User: The target is a DUF2383 domain-containing protein from Criblamydia sequanensis.

Target sequence: MISGKETLHQALDYEISVLRELLASFFEEERALLEQNKNACGSILENRLELMKHLETCHPAVMKLTLKFAKDRKISLPKIRQISYSDSFKLLKSCLIENDVELLTQCTQIEAIIDTIVAKSDRIGQLIKNRVSLPTPPVLKPIPQEKTLPKTRVSVIGLDEKEE

Starting nanobody, numbered sequentially along the chain: QVQLQESGGGLVQPGGSLRLSCAASGSLDGVKGMGWYRQDPGKGRELVALIISEGLTLYAGSVKGRFTISRDNAKNTVYLEMSSLKPEDTAVYYCNAWKRLGGGRSKFFWGQGTQVTVSS

A model of the two together, with the target as the first chain:
Amino acid sequence: MISGKETLHQALDYEISVLRELLASFFEEERALLEQNKNACGSILENRLELMKHLETCHPAVMKLTLKFAKDRKISLPKIRQISYSDSFKLLKSCLIENDVELLTQCTQIEAIIDTIVAKSDRIGQLIKNRVSLPTPPVLKPIPQEKTLPKTRVSVIGLDEKEE
Amino acid sequence: QVQLQESGGGLVQPGGSLRLSCAASGSLDGVKGMGWYRQDPGKGRELVALIISEGLTLYAGSVKGRFTISRDNAKNTVYLEMSSLKPEDTAVYYCNAWKRLGGGRSKFFWGQGTQVTVSS
Repeated sequence: MISGKETLHQALDYEISVLRELLASFFEEERALLEQNKNACGSILENRLELMKHLETCHPAVMKLTLKFAKDRKISLPKIRQISYSDSFKLLKSCLIENDVELLTQCTQIEAIIDTIVAKSDRIGQLIKNRVSLPTPPVLKPIPQEKTLPKTRVSVIGLDEKEE
Repeated sequence: QVQLQESGGGLVQPGGSLRLSCAASGSLDGVKGMGWYRQDPGKGRELVALIISEGLTLYAGSVKGRFTISRDNAKNTVYLEMSSLKPEDTAVYYCNAWKRLGGGRSKFFWGQGTQVTVSS
């Protein structure tokens, strides 16, 4: 019988593999922009959308397993009604002790991948902004559209919206 | 290198049941998960169910409680048991495999699809 800790490890391993492909898509987009290969960007973005759908499915399972893990260890969690994508891993990390070596390693890997995705996304935005014919980037959302910002879904796409 | 063969689709009345099968063959080392997507004409594919391990199955909200995904590891076959079918479940259903390729990369593999039609 697979333990709750092993099940969480397996779910995180799957999510890490999706995150690595997501990161790769940003490197591929940067390369395509630098080589002025606009034809490649469409397929890169379509692949990214499929990767985001995988995250939308697997990340709630990680959150449920994290909550069960904390409950089994009688760890008091803060009252969180909505949590950003990256904050969910900080929450998991807060439930771990030094003996949770595999889970701690996975959280560190995820944090590093997220940081690299954010940095690469910012660089891609600078490359696009420096071109006069730049259309509106699909991941940007105008703030004046509403008073209530998209919460979880936007954080999955851009991992975390700045100021949210 | 991963070949996926779906079967079990067909025409069924509302409230009925179907069982879809997806047999995987080829280079299966590194397959991390398998699942089912569905697609209406003119729309994108939506994830229906995903199985990562024996104890970890995930479902779209629209099918939870009605659909069950399972895997027979000896046959490398994934099943989707569909019950209480509704006309809105009408779609082409695609099997999908997510495989780790090495060097930290992974890839989706897709079947050809099988039609499920729910109508009276």

All structures and outcomes here come from computation rather than experiment.

After L50->P, how well does this binder bind?

Reply: Less well than before, according to the prediction. In CDR2, the binder's L50 rests against target Y14 and T57, and with proline there the binder cannot be placed reliably. Proline has less reach and no backbone NH, so it may disturb both the packing and the strand. The starting nanobody remains the parent sequence.

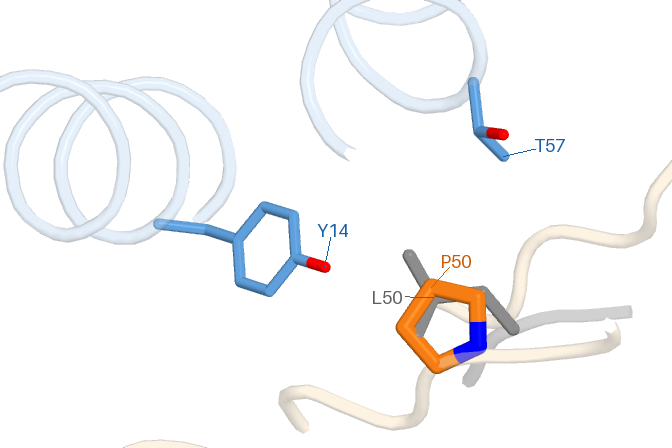
L50->P beside target Y14 and T57, with the old side chain gray, the new one orange and target residues blue. Throughout, dashed lines are the polar contacts of just the one model drawn; the text follows the consensus of the predictions, so the two can differ.

User: If the L56->Y variant were made, would it lose grip on the target?

Reply: Yes, its grip is expected to loosen. L56 in CDR2 covers the target's small A11. The tyrosine design has no trustworthy bound structure, perhaps because the ring is too bulky so near the helix. L56 stays.

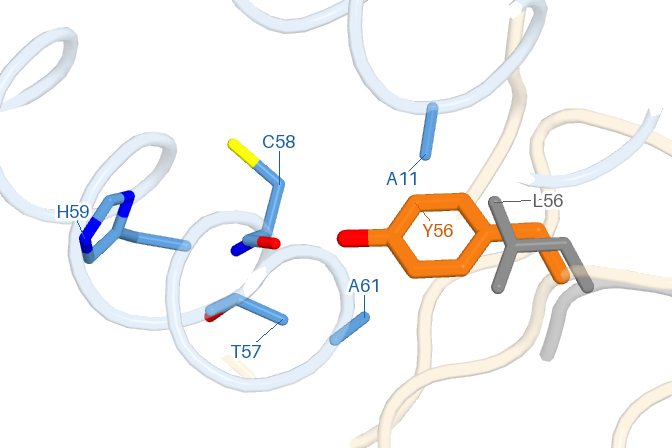
L56->Y laid onto the parent's pose, with target A11, T57, C58, H59 and A61.

User: Does the design with G33->R, L56->I and F108->R lose affinity for the target?

Reply: Yes, predicted affinity is lost. In the parent sequence, G33 of CDR1 grazes target Y14, L56 meets target A11, and F108 of CDR3 lies against target E50, L51 and H54. The new contacts are uncertain, and no single mutation can be blamed. None is kept.

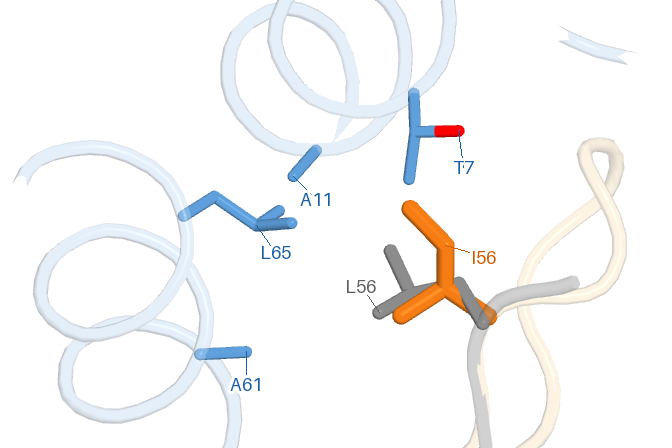
L56->I laid onto the parent's pose, with target T7, A11, A61 and L65.

User: Does I52->F do anything to binding at all?

Reply: Yes, it weakens the modelled binding. I52 in CDR2 sits against target Y14, and the phenylalanine design finds no convincing placement. Both residues are hydrophobic, which suggests a problem of size or shape. I52 stays.

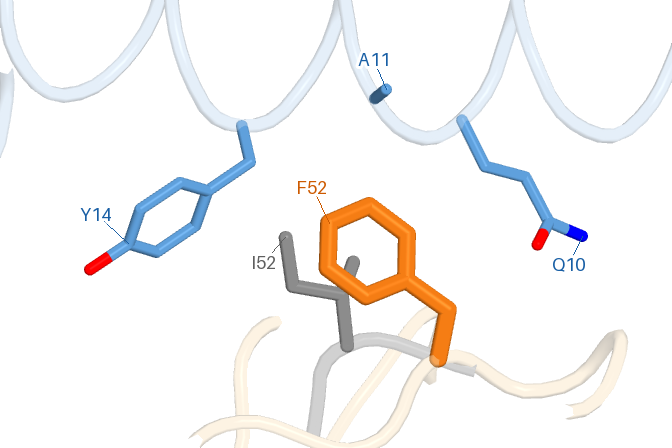
I52->F with target Q10, A11 and Y14.

User: After S53->V, R100->K and G104->R, how well does this binder bind?

Reply: Probably less well, the prediction says. The binder's R100 forms a salt bridge with target D13, while its S53 only brushes target Q10 and its G104 skims target R20 and E21. An arginine at 104 might be repelled by R20, but the complex is too uncertain to show this, and the mutations are not separated. All three are dropped.

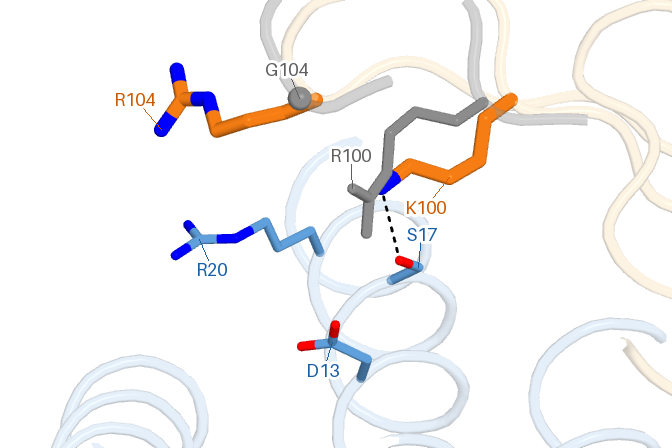
G104->R and R100->K with target D13, S17 and R20.

User: Would the G33->E variant lose grip on the target?

Reply: Yes, its computed grip loosens. The binder's G33 makes only glancing contact with target Y14, and glutamate leaves the binding position unresolved. A charged side chain may be hard to accommodate beside that ring. G33 stays.

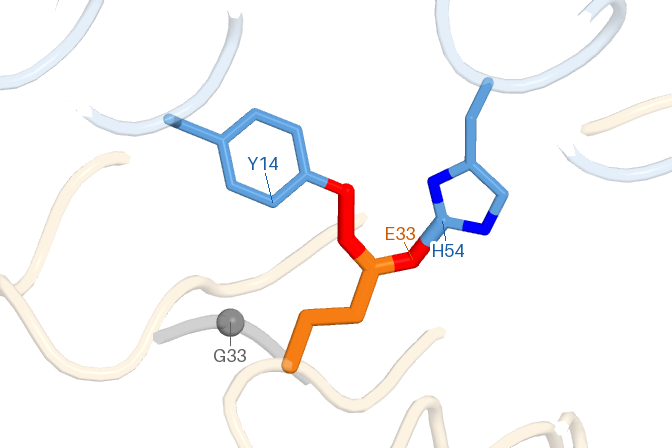
G33->E with target Y14 and H54.

User: Does the R105->K variant lose affinity?

Reply: Yes, it is predicted to. R105 in CDR3 lies along target E21 and A24 and forms salt bridges with E21 and E28. Lysine keeps the charge but yields no dependable complex, so arginine's longer reach and broad guanidinium group may matter for spanning those glutamates. R105 stays.

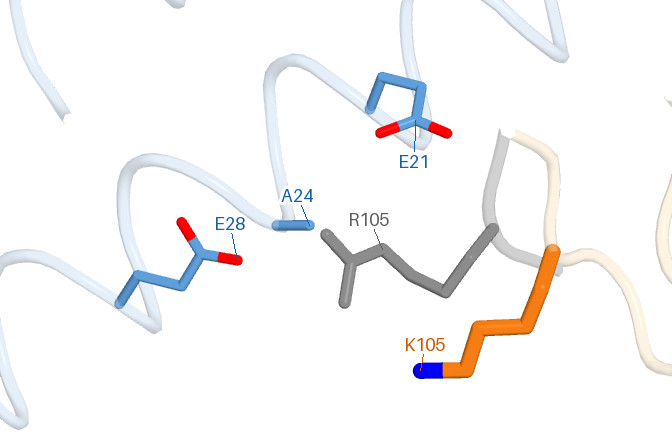
R105->K with target E21, A24 and E28.

User: Does L58->R do anything to binding at all?

Reply: Yes, it greatly strengthens predicted binding. L58 in CDR2 touches target T57, C58 and A61. Arginine keeps T57 and reaches target P60 in place of the others, while the binder's L50 gains contact with target H54. The binder may sit better as a result, though these modest changes do not fully explain so large a gain. This design becomes the parent sequence.

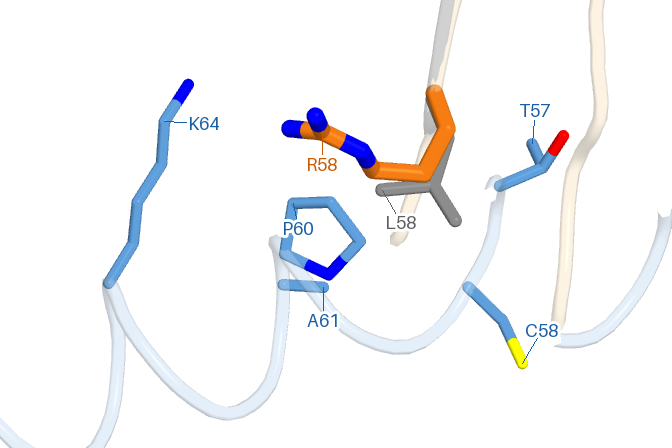
L58->R with target T57, C58, P60, A61 and K64.

User: After K32->L, how well does this binder bind?

Reply: Far better than before, by the prediction. In the parent sequence, K32 of CDR1 leans on target D13 and Y14 and forms a salt bridge with D13. Leucine keeps only the Y14 contact, which suggests that a nonpolar partner for this ring is worth more than an exposed charge pair. K32->L is carried forward alongside R58.

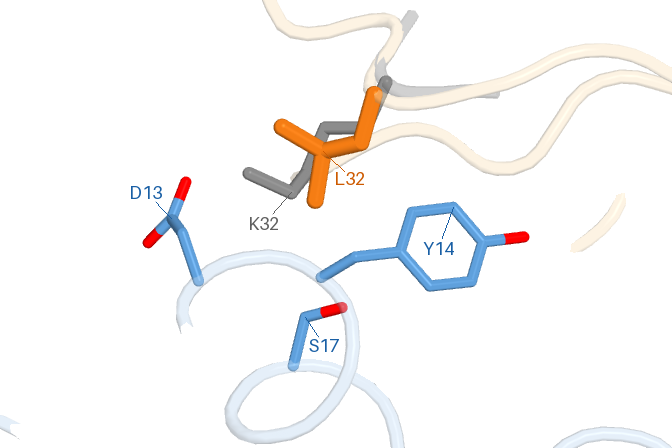
K32->L with target D13, Y14 and S17.

User: If a design with L50->D, G104->S and F108->N were made, would it lose grip?

Reply: Yes, its grip is expected to loosen sharply. The binder's L50 contacts target Y14 and H54, its F108 also meets H54, and its G104 hardly reaches target R20 and E21. No reliable arrangement emerges for the new design. Swapping hydrophobic side chains for polar ones beside those rings is a plausible cause, though no mutation is isolated. The parent sequence stands.

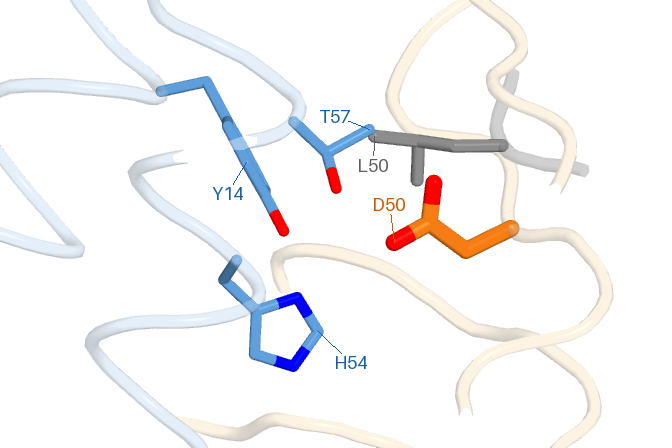
L50->D with target Y14, H54 and T57.

User: Does the design with R58->I, R100->K and F108->R lose affinity?

Reply: No, it gains predicted affinity. The binder's R58 touches target T57 and P60 and hydrogen-bonds to the T57 backbone, but lies near the target's positive K64. Isoleucine removes that like-charge pairing and nestles against target T57, C58 and A61. At binder position 108, arginine trades packing on target H54 for a salt bridge with target E50. At 100, lysine gives up the bridge to target D13 and merely brushes target S17.

Elsewhere, binder I52 gains target Q10, while binder Y37, L47 and W98 lose their contacts with target H54, T57 and L51, respectively. Better charge matching may explain the gain, but no mutation earns the credit alone. All three enter the parent sequence.

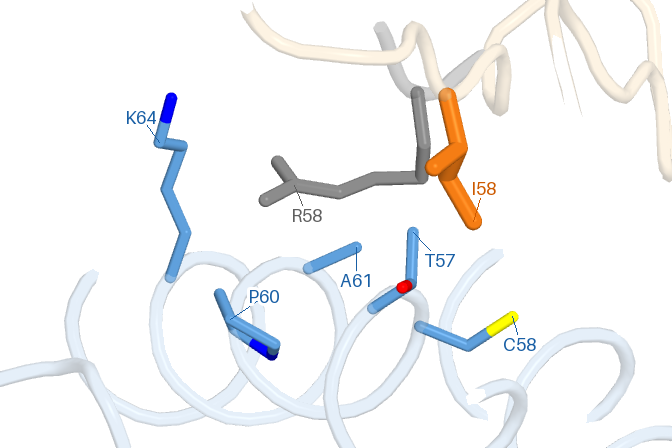
R58->I with target T57, C58, P60, A61 and K64.

User: Does L32->T do anything to binding at all?

Reply: Yes, it greatly weakens modelled binding. Like leucine, threonine touches target Y14, and it adds contact with target D13 and a hydrogen bond to target S17. The binder's W98 switches its hydrogen bond from S17 to Y14, its I58 loses target A61, and its R105 stops packing against target E21, although its Y37 and L47 gain target H54. As with lysine, polar contacts here seem a poor substitute for leucine's hydrophobic surface. L32 stays.

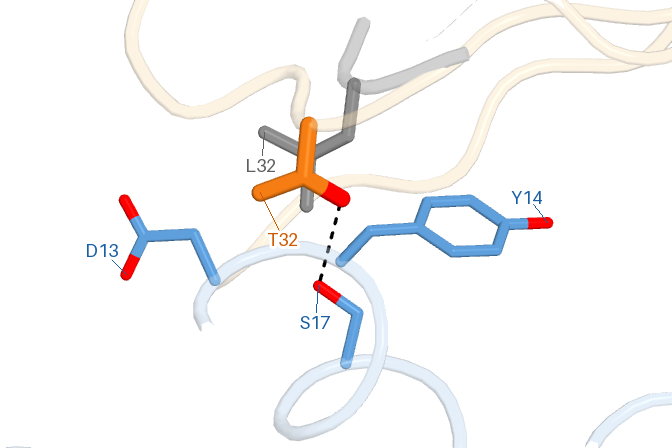
L32->T with target D13, Y14 and S17.

User: After R105->N, how well does this binder bind?

Reply: It is expected to bind less well. Short, neutral asparagine makes no lasting target contact, giving up arginine's packing and its salt bridges to target E21 and E28. Binder Y37 and L47 pick up target H54, and L47 also target T57, apparently without making up the loss. R105 stays.

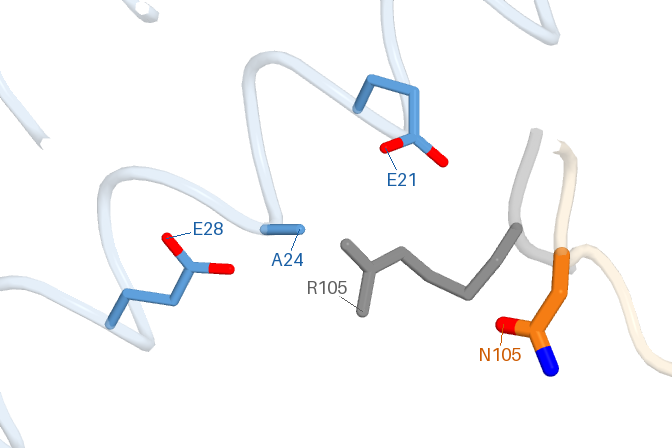
R105->N with target E21, A24 and E28.

User: If the K100->L variant were made, would it lose grip?

Reply: No, its predicted grip stays about the same. Where lysine scarcely meets target S17, leucine presses against target S17 and E21, and the binder shifts. Its L32 gains S17, its I52 trades target Q10 for C58, its S53 packs against Q10 instead of hydrogen-bonding to it, and its L50 leaves target Y14. The gains and losses seem to cancel, and the parent sequence keeps K100.

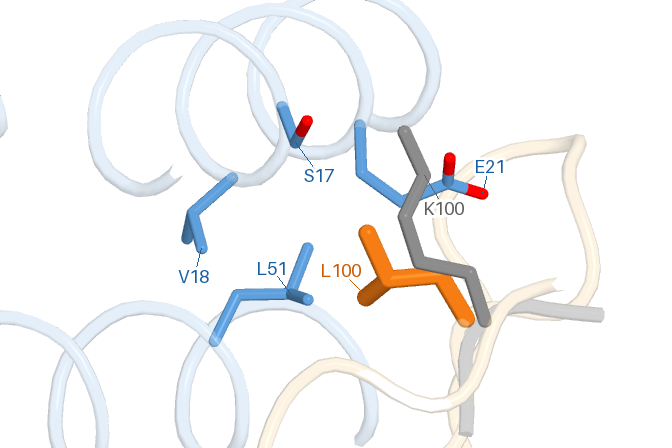
K100->L with the old binder laid onto the new pose, showing target S17, V18, E21 and L51.

User: Does the W98->Y variant lose affinity?

Reply: Yes, computed affinity falls steeply. W98 in CDR3 spreads over target Y14, S17, V18 and E21 and hydrogen-bonds to S17. Tyrosine touches the same residues, with hydrogen bonds to E21 and the backbone of S17 and V18, and binder L47 gains target T57. However, binder R105 loses its packing on E21 and its salt bridges to target E21 and E28. The larger indole may hold the loop where R105 can reach them. W98 stays.

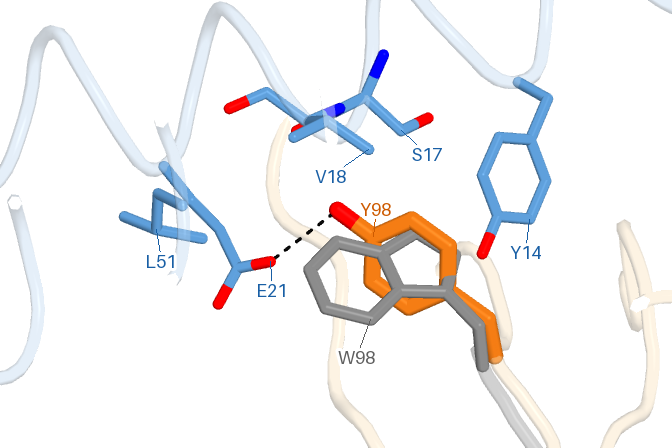
W98->Y with target Y14, S17, V18, E21 and L51.

User: Do I58->V, G104->D and S106->N together do anything to binding?

Reply: Yes, they are predicted to weaken it greatly. The shorter valine keeps target T57 and C58 but loses A61. Binder D104 forms a salt bridge with target R20, which glycine only skims. Binder N106 keeps serine's backbone hydrogen bond to target E21, packs against target S17 and E21, and bonds to the S17 backbone. The binder's Y37 and L47 gain contacts around target H54, while its R105 stops packing on E21. The lost packing may outweigh the additions, but the contacts do not clearly explain the drop or single out a mutation. None is kept.

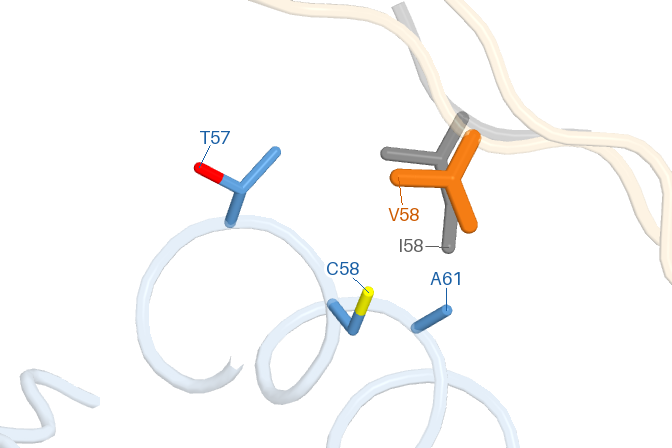
I58->V with target T57, C58 and A61.

User: Which design comes out best overall?

Reply: The one carrying K32->L, L58->I, R100->K and F108->R relative to the start. It is predicted to bind far better than the starting nanobody, with a confidently modelled interface.

Its sequence: QVQLQESGGGLVQPGGSLRLSCAASGSLDGVLGMGWYRQDPGKGRELVALIISEGLTIYAGSVKGRFTISRDNAKNTVYLEMSSLKPEDTAVYYCNAWKKLGGGRSKRFWGQGTQVTVSS

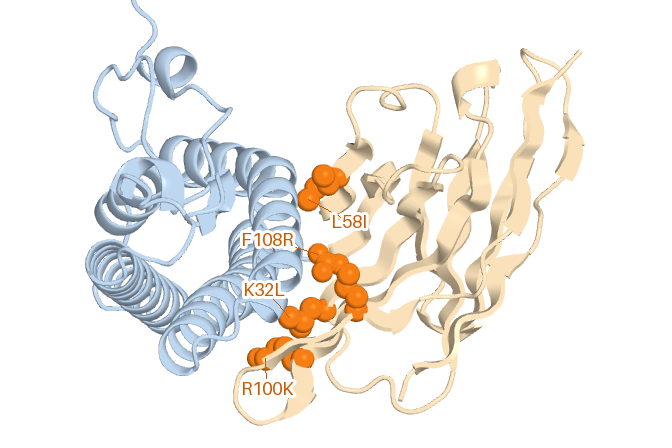
The whole final complex, with the target pale blue, the binder pale orange and the side chains that differ from the start as orange spheres.

User: What does this target want from a binder?

Reply: The predictions favor hydrophobic cover around target Y14, supplied by binder L32, L50, I52 and W98, with leucine preferred at 32 and tryptophan at 98. Aliphatic side chains extend that patch, with binder L56 on target A11 and binder I58 on target T57, C58 and A61. Position 58 need not be hydrophobic, though, since arginine far outperforms leucine there.

They also favor arginine at binder position 105, spanning target E21 and E28. The best design pairs binder R108 with target E50 as well, although that benefit is never isolated. Binder S53 hydrogen-bonds to target Q10, and the backbone of binder S106 to target E21, while position 100 accepts lysine or leucine about equally.

The predictions disfavor proline at binder position 50, aromatic bulk at 52 or 56, glutamate at 33, lysine or threonine at 32, and shorter side chains at 105. They also caution against chasing hydrogen bonds, since new ones at 32 or 98 come with much weaker modelled binding when leucine or tryptophan is given up.